A binder for this site has to cover a mixed surface, where aromatic and aliphatic side chains sit among charged ones on several helices and their loops. It needs to bury the greasy parts without stranding a charge or crowding its own backbone. The target is the restriction system protein Mrr-like N-terminal domain-containing protein from Alteromonadales, possibly just one domain of it, and the binder is a 68-residue minibinder that meets it with two helices. Every structure here is modelled, and every verdict on binding is a prediction from that model, not a measurement.

Target sequence: MDIIKLVTQKDFYISNRKEFISCDLNPSWRISLLLLVVHLVGRSNKSSRNKVHLVNWALKDTKHENSFLSYVAQQGSRPFINLDPAMDKAIDFALYSKLISISQNRIQLTEDGVAIANRLSKEDVFLVEKSAMTRMKKALTEANVTNSFEGKL

Starting binder: SKKEFEIIRDIFQELKEAFENALAKEKDKEDRKKLKKLLKELEKDLNDFEEFFEKKFEKEERKERKKQ

Predicted complex (target, then binder):
Amino acid sequence: MDIIKLVTQKDFYISNRKEFISCDLNPSWRISLLLLVVHLVGRSNKSSRNKVHLVNWALKDTKHENSFLSYVAQQGSRPFINLDPAMDKAIDFALYSKLISISQNRIQLTEDGVAIANRLSKEDVFLVEKSAMTRMKKALTEANVTNSFEGKL
Amino acid sequence: SKKEFEIIRDIFQELKEAFENALAKEKDKEDRKKLKKLLKELEKDLNDFEEFFEKKFEKEERKERKKQ
């Protein structure tokens, strides 16, 4: 894929767009994002797979983030959330490398996963993604995530 | 920034090391095969990232030297 086309597709982010734009095609970036999501917006380093997918989807476009937040605030219709096979591949990567485990339908960071997630959290990297997760954190309950995928009832 | 890229590069090396350790300990034939394939994908990604990083910051270094 042409790096220039990737840059132009993500015009709304910071001046270092090339570092972040390649993430859709970079397993290492997607694995890092997975660990960071579970660490920052999970509970006790645990998250549903649906929360991971919702956050991944919301990070791709601010219109997605806004649609999710409006729905949770009862000010908009339920969002249509596309699942990204690259994130499911990242989950497989992390599973086989023992950076996560899965129990009772929850993704759990292992000690090794926490160590990497802590470093990602402390360093000045993924700043756009961290900022978005901070904005969404209060809305990202497991109940709200489930309602976003299935609707209330 | 160059510092941001260096941090990301180091973290990607840590991910690669996690895969190498998992492969060294994995006994199941099918899981080993999958880990080897995933590790090759990570190595390619790391090489592509490193080449991109070098090209980007080589240009910036030349610009700074010409100002001096």

Each round makes one change to the best design so far and is compared with that design.

Round 1 tries I11→M, and the variant is predicted to bind less favorably than the starting design. Binder I11, in helix 1, rests against target R119 and L120. With methionine the model finds no reliable placement, so there are no new contacts to interpret. A compact, branched side chain may suit this spot better than a long, flexible one. I11 stays.

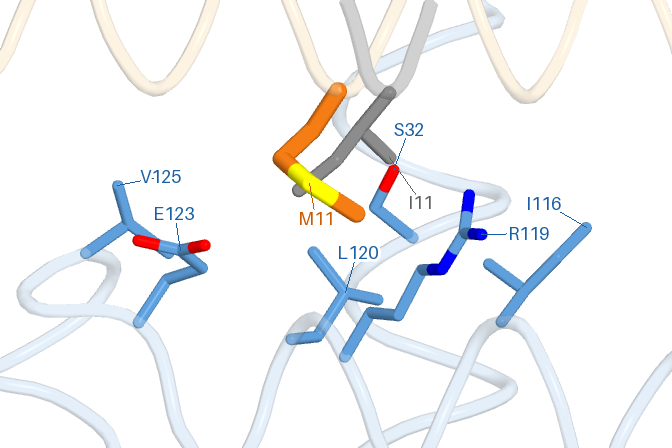
I11→M near target I116, R119 and L120, with the old side chain in gray, the new one in orange and target residues in blue. Throughout, dashed lines are the polar contacts of just the one model drawn; the text goes by what most predictions agree on, which may be fewer bonds.

In round 2, A22→Q is predicted to be neutral for binding. The helix 1 alanine touches target S97, and glutamine keeps that contact while reaching target K98. The extra reach brings no evident benefit, so alanine stays.

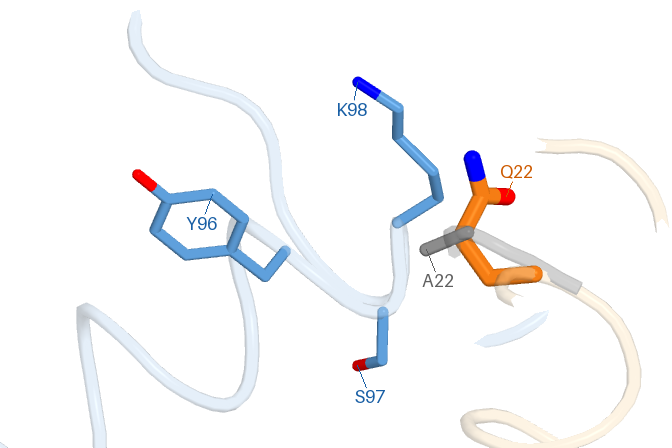
A22→Q beside target Y96, S97 and K98.

Round 3 introduces D31→E, and the computed affinity is conserved. The aspartate in helix 2 lies against target Y96, whereas the longer glutamate only grazes it. Binder F19 also loses target I31, and binder L42 loses target S28. These contacts seem to carry little weight, and the change is not kept.

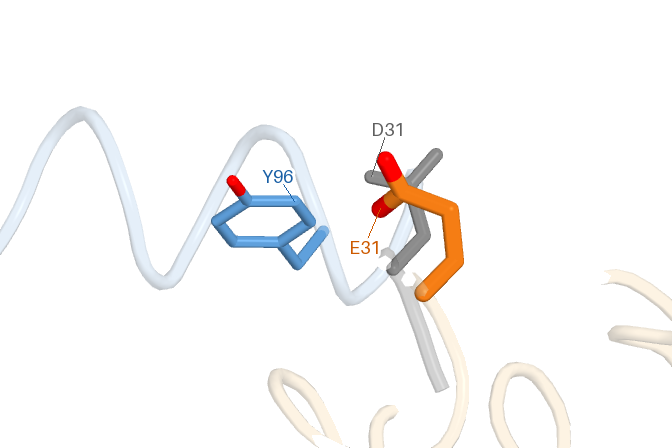
D31→E beside target Y96.

With L38→I in round 4, the modelled binder appears to hold just as tightly. Leucine in helix 2 meets target F93, and isoleucine adds target Y96. Elsewhere, binder K56 gains target F12, but binder A18 and L42 lose target L99 and S28 respectively. It looks like an even trade, and leucine stays.

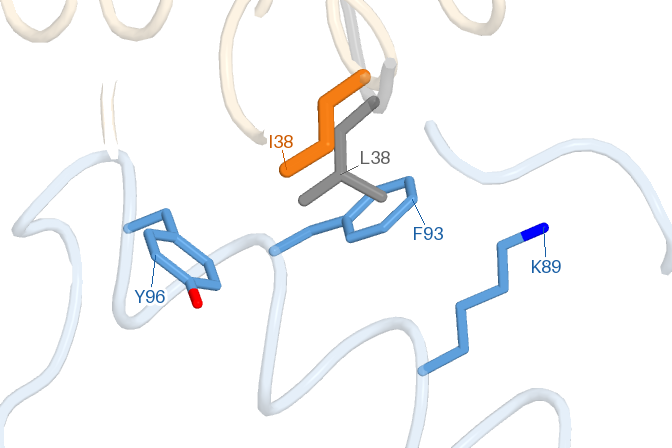
L38→I with target K89, F93 and Y96.

Under D45→S in round 5, predicted binding is unaffected. The helix 2 aspartate sits against target N26 and P27. Serine keeps P27 and hydrogen bonds to target N26 and S28. Polar groups give up bonds to water when they pair, which may be why the new bonds yield no net gain. The change is dropped.

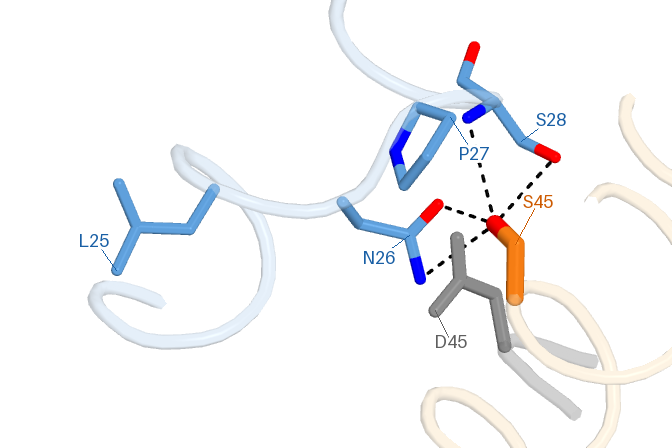
D45→S with target L25, N26, P27 and S28.

Following L35→F in round 6, computed binding is unaltered. Both side chains meet target Y96 from helix 2, but the binder shifts its position with the ring present. Binder F19 and A22 move onto Y96 and away from target S97, and F19 also leaves target I31. The bulk seems to be accommodated without being useful, so it is not carried forward.

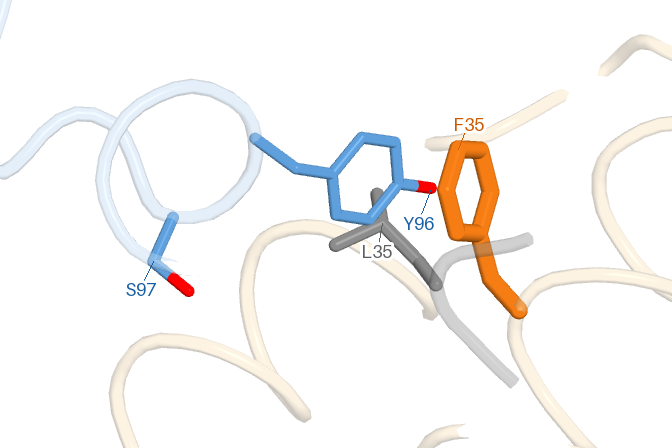
L35→F next to target Y96 and S97.

Round 7 tests E4→R, and the variant is predicted to bind as favorably as the best design so far. The glutamate, near the start of helix 1, only brushes target N16, D124 and V125. Arginine is just as loosely associated with target D124, V125 and L127. Reversing the charge produces no salt bridge to D124, and E4 stays.

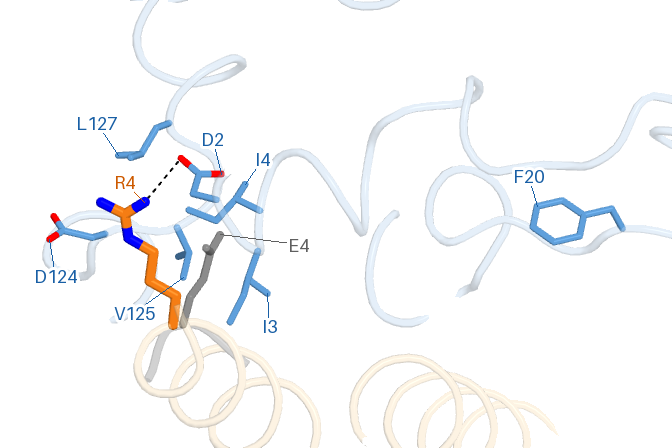
E4→R with target residues including D124, V125 and L127.

In round 8, E4→F is expected to be neutral for binding. Phenylalanine replaces the glutamate's glancing contacts with real ones to target F12 and V125. Since acid, base and aromatic ring all fare alike, this position is probably too peripheral to matter much. E4 again stays.

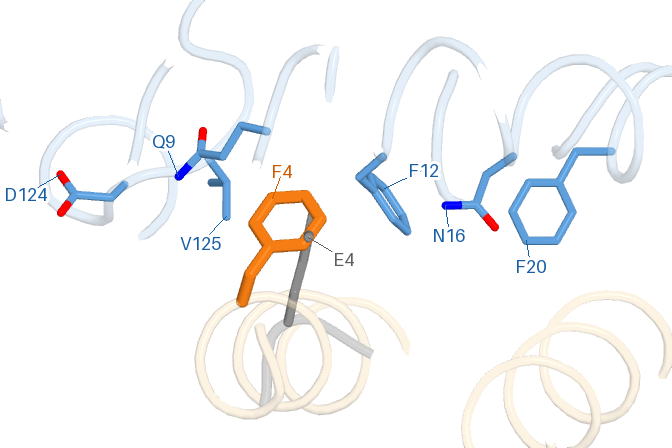
E4→F with target residues including F12, N16 and V125.

Round 9 introduces L15→I, and the predicted affinity improves. Leucine in helix 1 touches target S28, I31 and I116, while isoleucine retains only I31, and binder F19 loses its own contact with that residue. The contacts do not explain the gain, though branching nearer the backbone might fit the space with less strain. I15 is carried forward.

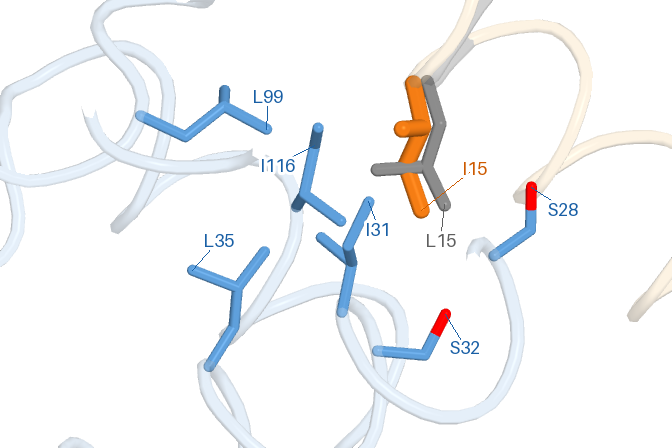
L15→I among target residues including S28, I31, L99 and I116.

With F12→L in round 10, the modelled binder appears to hold far less tightly. Binder F12, in helix 1, lies against target S28 and W29. The leucine variant has no dependable docking arrangement, so the explanation is tentative, but a flat ring can cover a tryptophan in a way that leucine cannot. Phenylalanine stays.

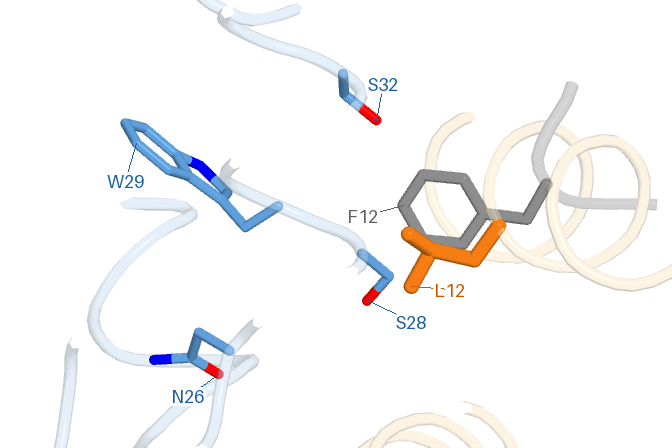
Binder F12→L near target S28, W29 and S32.

Under L35→M in round 11, predicted binding is better. Methionine meets target Y96, as leucine does. Around it, binder F19 gains Y96, binder I15 gains target S32 and binder E4 gains target V125, while binder L42 loses target S28. A flexible, unbranched chain may settle against the tyrosine more easily than leucine or the rigid phenylalanine tried earlier. M35 joins I15 in the best design so far.

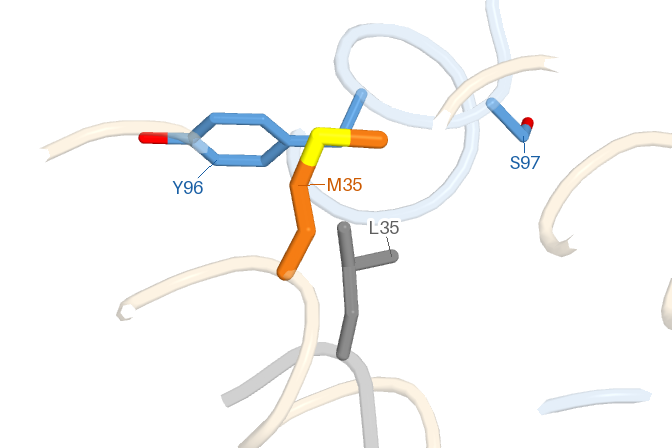
L35→M next to target Y96 and S97.

Following F52→E in round 12, computed binding is unaltered. The helix 2 phenylalanine touches target F12 in this design, whereas glutamate makes no lasting contact, and binder E4 slips off target V125. This aromatic pairing apparently contributes little. The change is not kept.

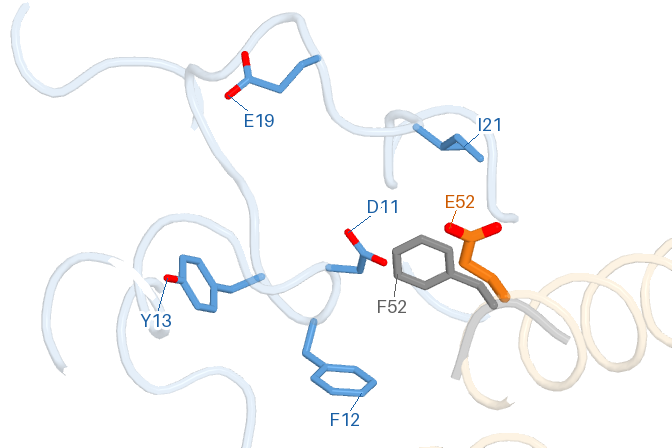
F52→E near target F12, Y13 and E19.

Round 13 tries L38→M, and the variant is predicted to bind more favorably than the best design so far. Leucine by now touches target F93 and Y96, and methionine extends to target D92 as well. Binder E4 loses target V125, and binder D45 loses a hydrogen bond to target N26. Isoleucine brought no gain here, so length and flexibility may be what helps, along with sulfur's favorable contact with aromatic rings. M38 is carried forward with I15 and M35.

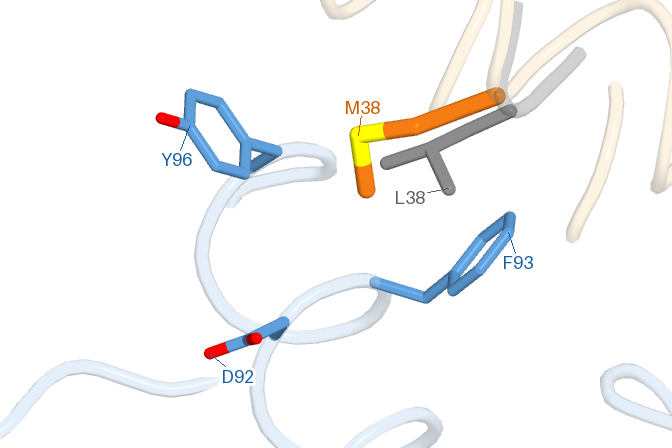
L38→M with target D92, F93 and Y96.

In round 14, I11→V is predicted to be neutral for binding. Isoleucine touches target R119 and L120, and the shorter valine keeps only L120. Set beside the methionine result, this suggests that a compact shape branched at the beta carbon matters more than reach. I11 stays.

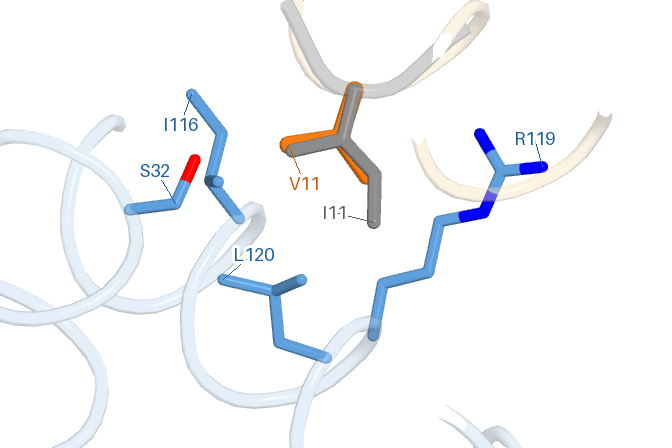
I11→V near target I116, R119 and L120.

Round 15 introduces R9→L, and the computed affinity is conserved. Neither side chain at this helix 1 position engages the target consistently, although binder E4 regains target V125. That is unsurprising for a position outside the interface, and arginine stays.

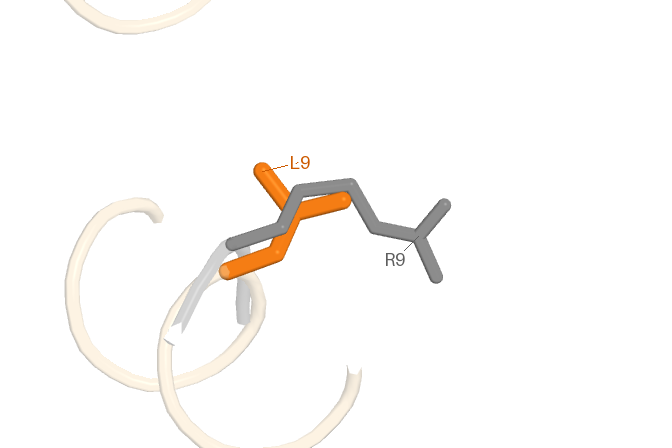
R9→L, with no target residue close enough to be drawn.

With F52→E in round 16, now alongside M38, the modelled binder appears to hold just as tightly. Phenylalanine here only skims target E19, and glutamate does the same. The two acids are probably too loosely associated for repulsion to matter. F52 stays.

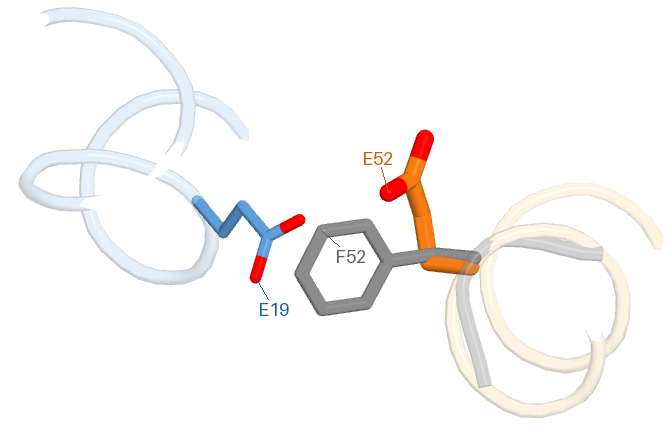
F52→E near target E19.

Under F12→L in round 17, now with both methionines present, predicted binding is far worse. This time the contacts can be read: binder F12 meets target F20, S28 and W29, while leucine keeps only S28. Losing the aromatic partners is the likely cause, which fits round 10. The ring is retained.

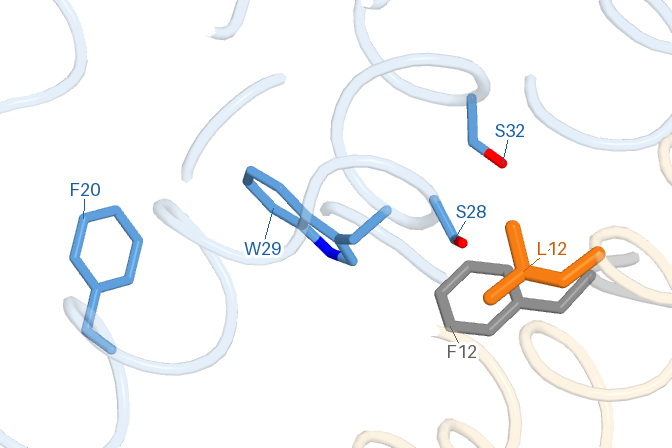
Binder F12→L with target F20, S28, W29 and S32.

Following F19→Y in round 18, computed binding is greatly reduced. Binder F19, in helix 1, lies against target F93, Y96 and S97, and tyrosine touches the same residues, so the contacts alone do not account for the drop. The added hydroxyl may crowd the site or be buried without a hydrogen bond partner. F19 stays.

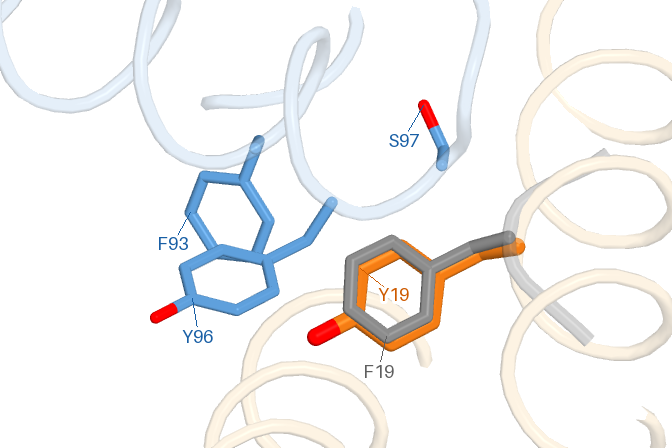
F19→Y with target F93, Y96 and S97.

Round 19 tests F52→K, and the variant is expected to bind as favorably as the best design so far. Phenylalanine is only marginally in reach of target E19, and lysine forms no stable contact despite its complementary charge. The position seems indifferent to either charge, and the change is dropped.

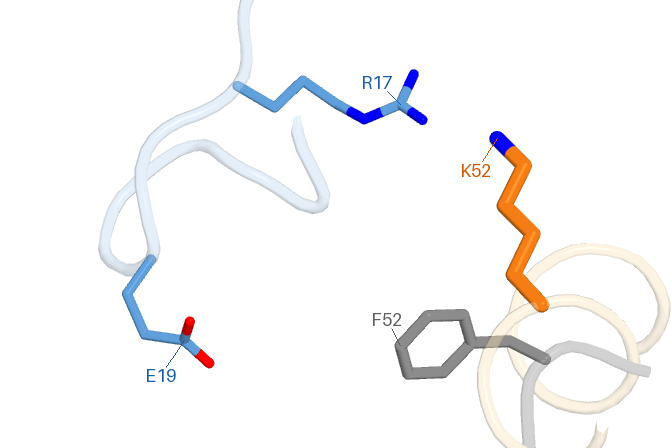
F52→K near target R17 and E19.

The best design overall is the one from round 13, carrying L15→I + L35→M + L38→M. It is predicted to bind far better than the start, and its interface is modelled with confidence.

Final binder: SKKEFEIIRDIFQEIKEAFENALAKEKDKEDRKKMKKMLKELEKDLNDFEEFFEKKFEKEERKERKKQ

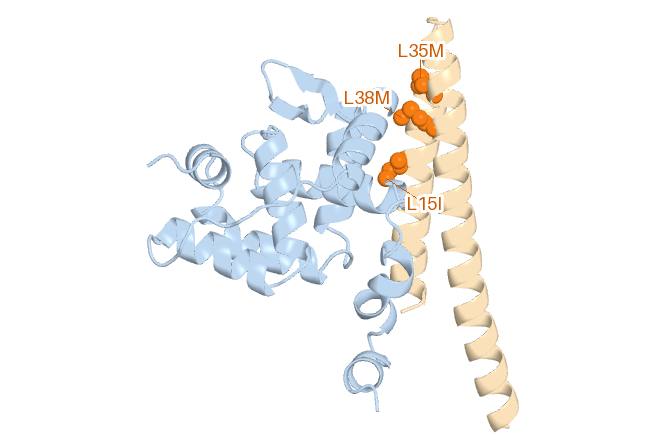
The final complex, with the target in pale blue, the binder in pale orange and the side chains that differ from the start as orange spheres.

For this target, the predictions favor a binder built around two phenylalanines in helix 1: F12 against target F20, S28 and W29, and F19 against target F93, Y96 and S97. Nearby, they favor compact, beta-branched side chains, with isoleucine or valine at binder position 11 against target L120, and isoleucine at 15 against target I31 and L99. In helix 2 they favor flexible methionines at 35 and 38, along the aromatic surface of target Y96 and F93.

The final model also has salt bridges from binder D10 and E14 to target R119 and from binder E41 to target K89, plus contacts from binder I7 and I8 to target V125 and from binder F49 to target F20. None of those positions was varied, so their importance is untested.

The changes to avoid, by these predictions, are shrinking binder F12 to leucine, adding a hydroxyl to F19 and, less certainly, putting methionine at 11. The substitutions tried at binder positions 4, 9, 22, 31, 45 and 52 make little computed difference, even when they add contacts or hydrogen bonds. What the models seem to reward is the fit of hydrophobic side chains in the middle of the interface.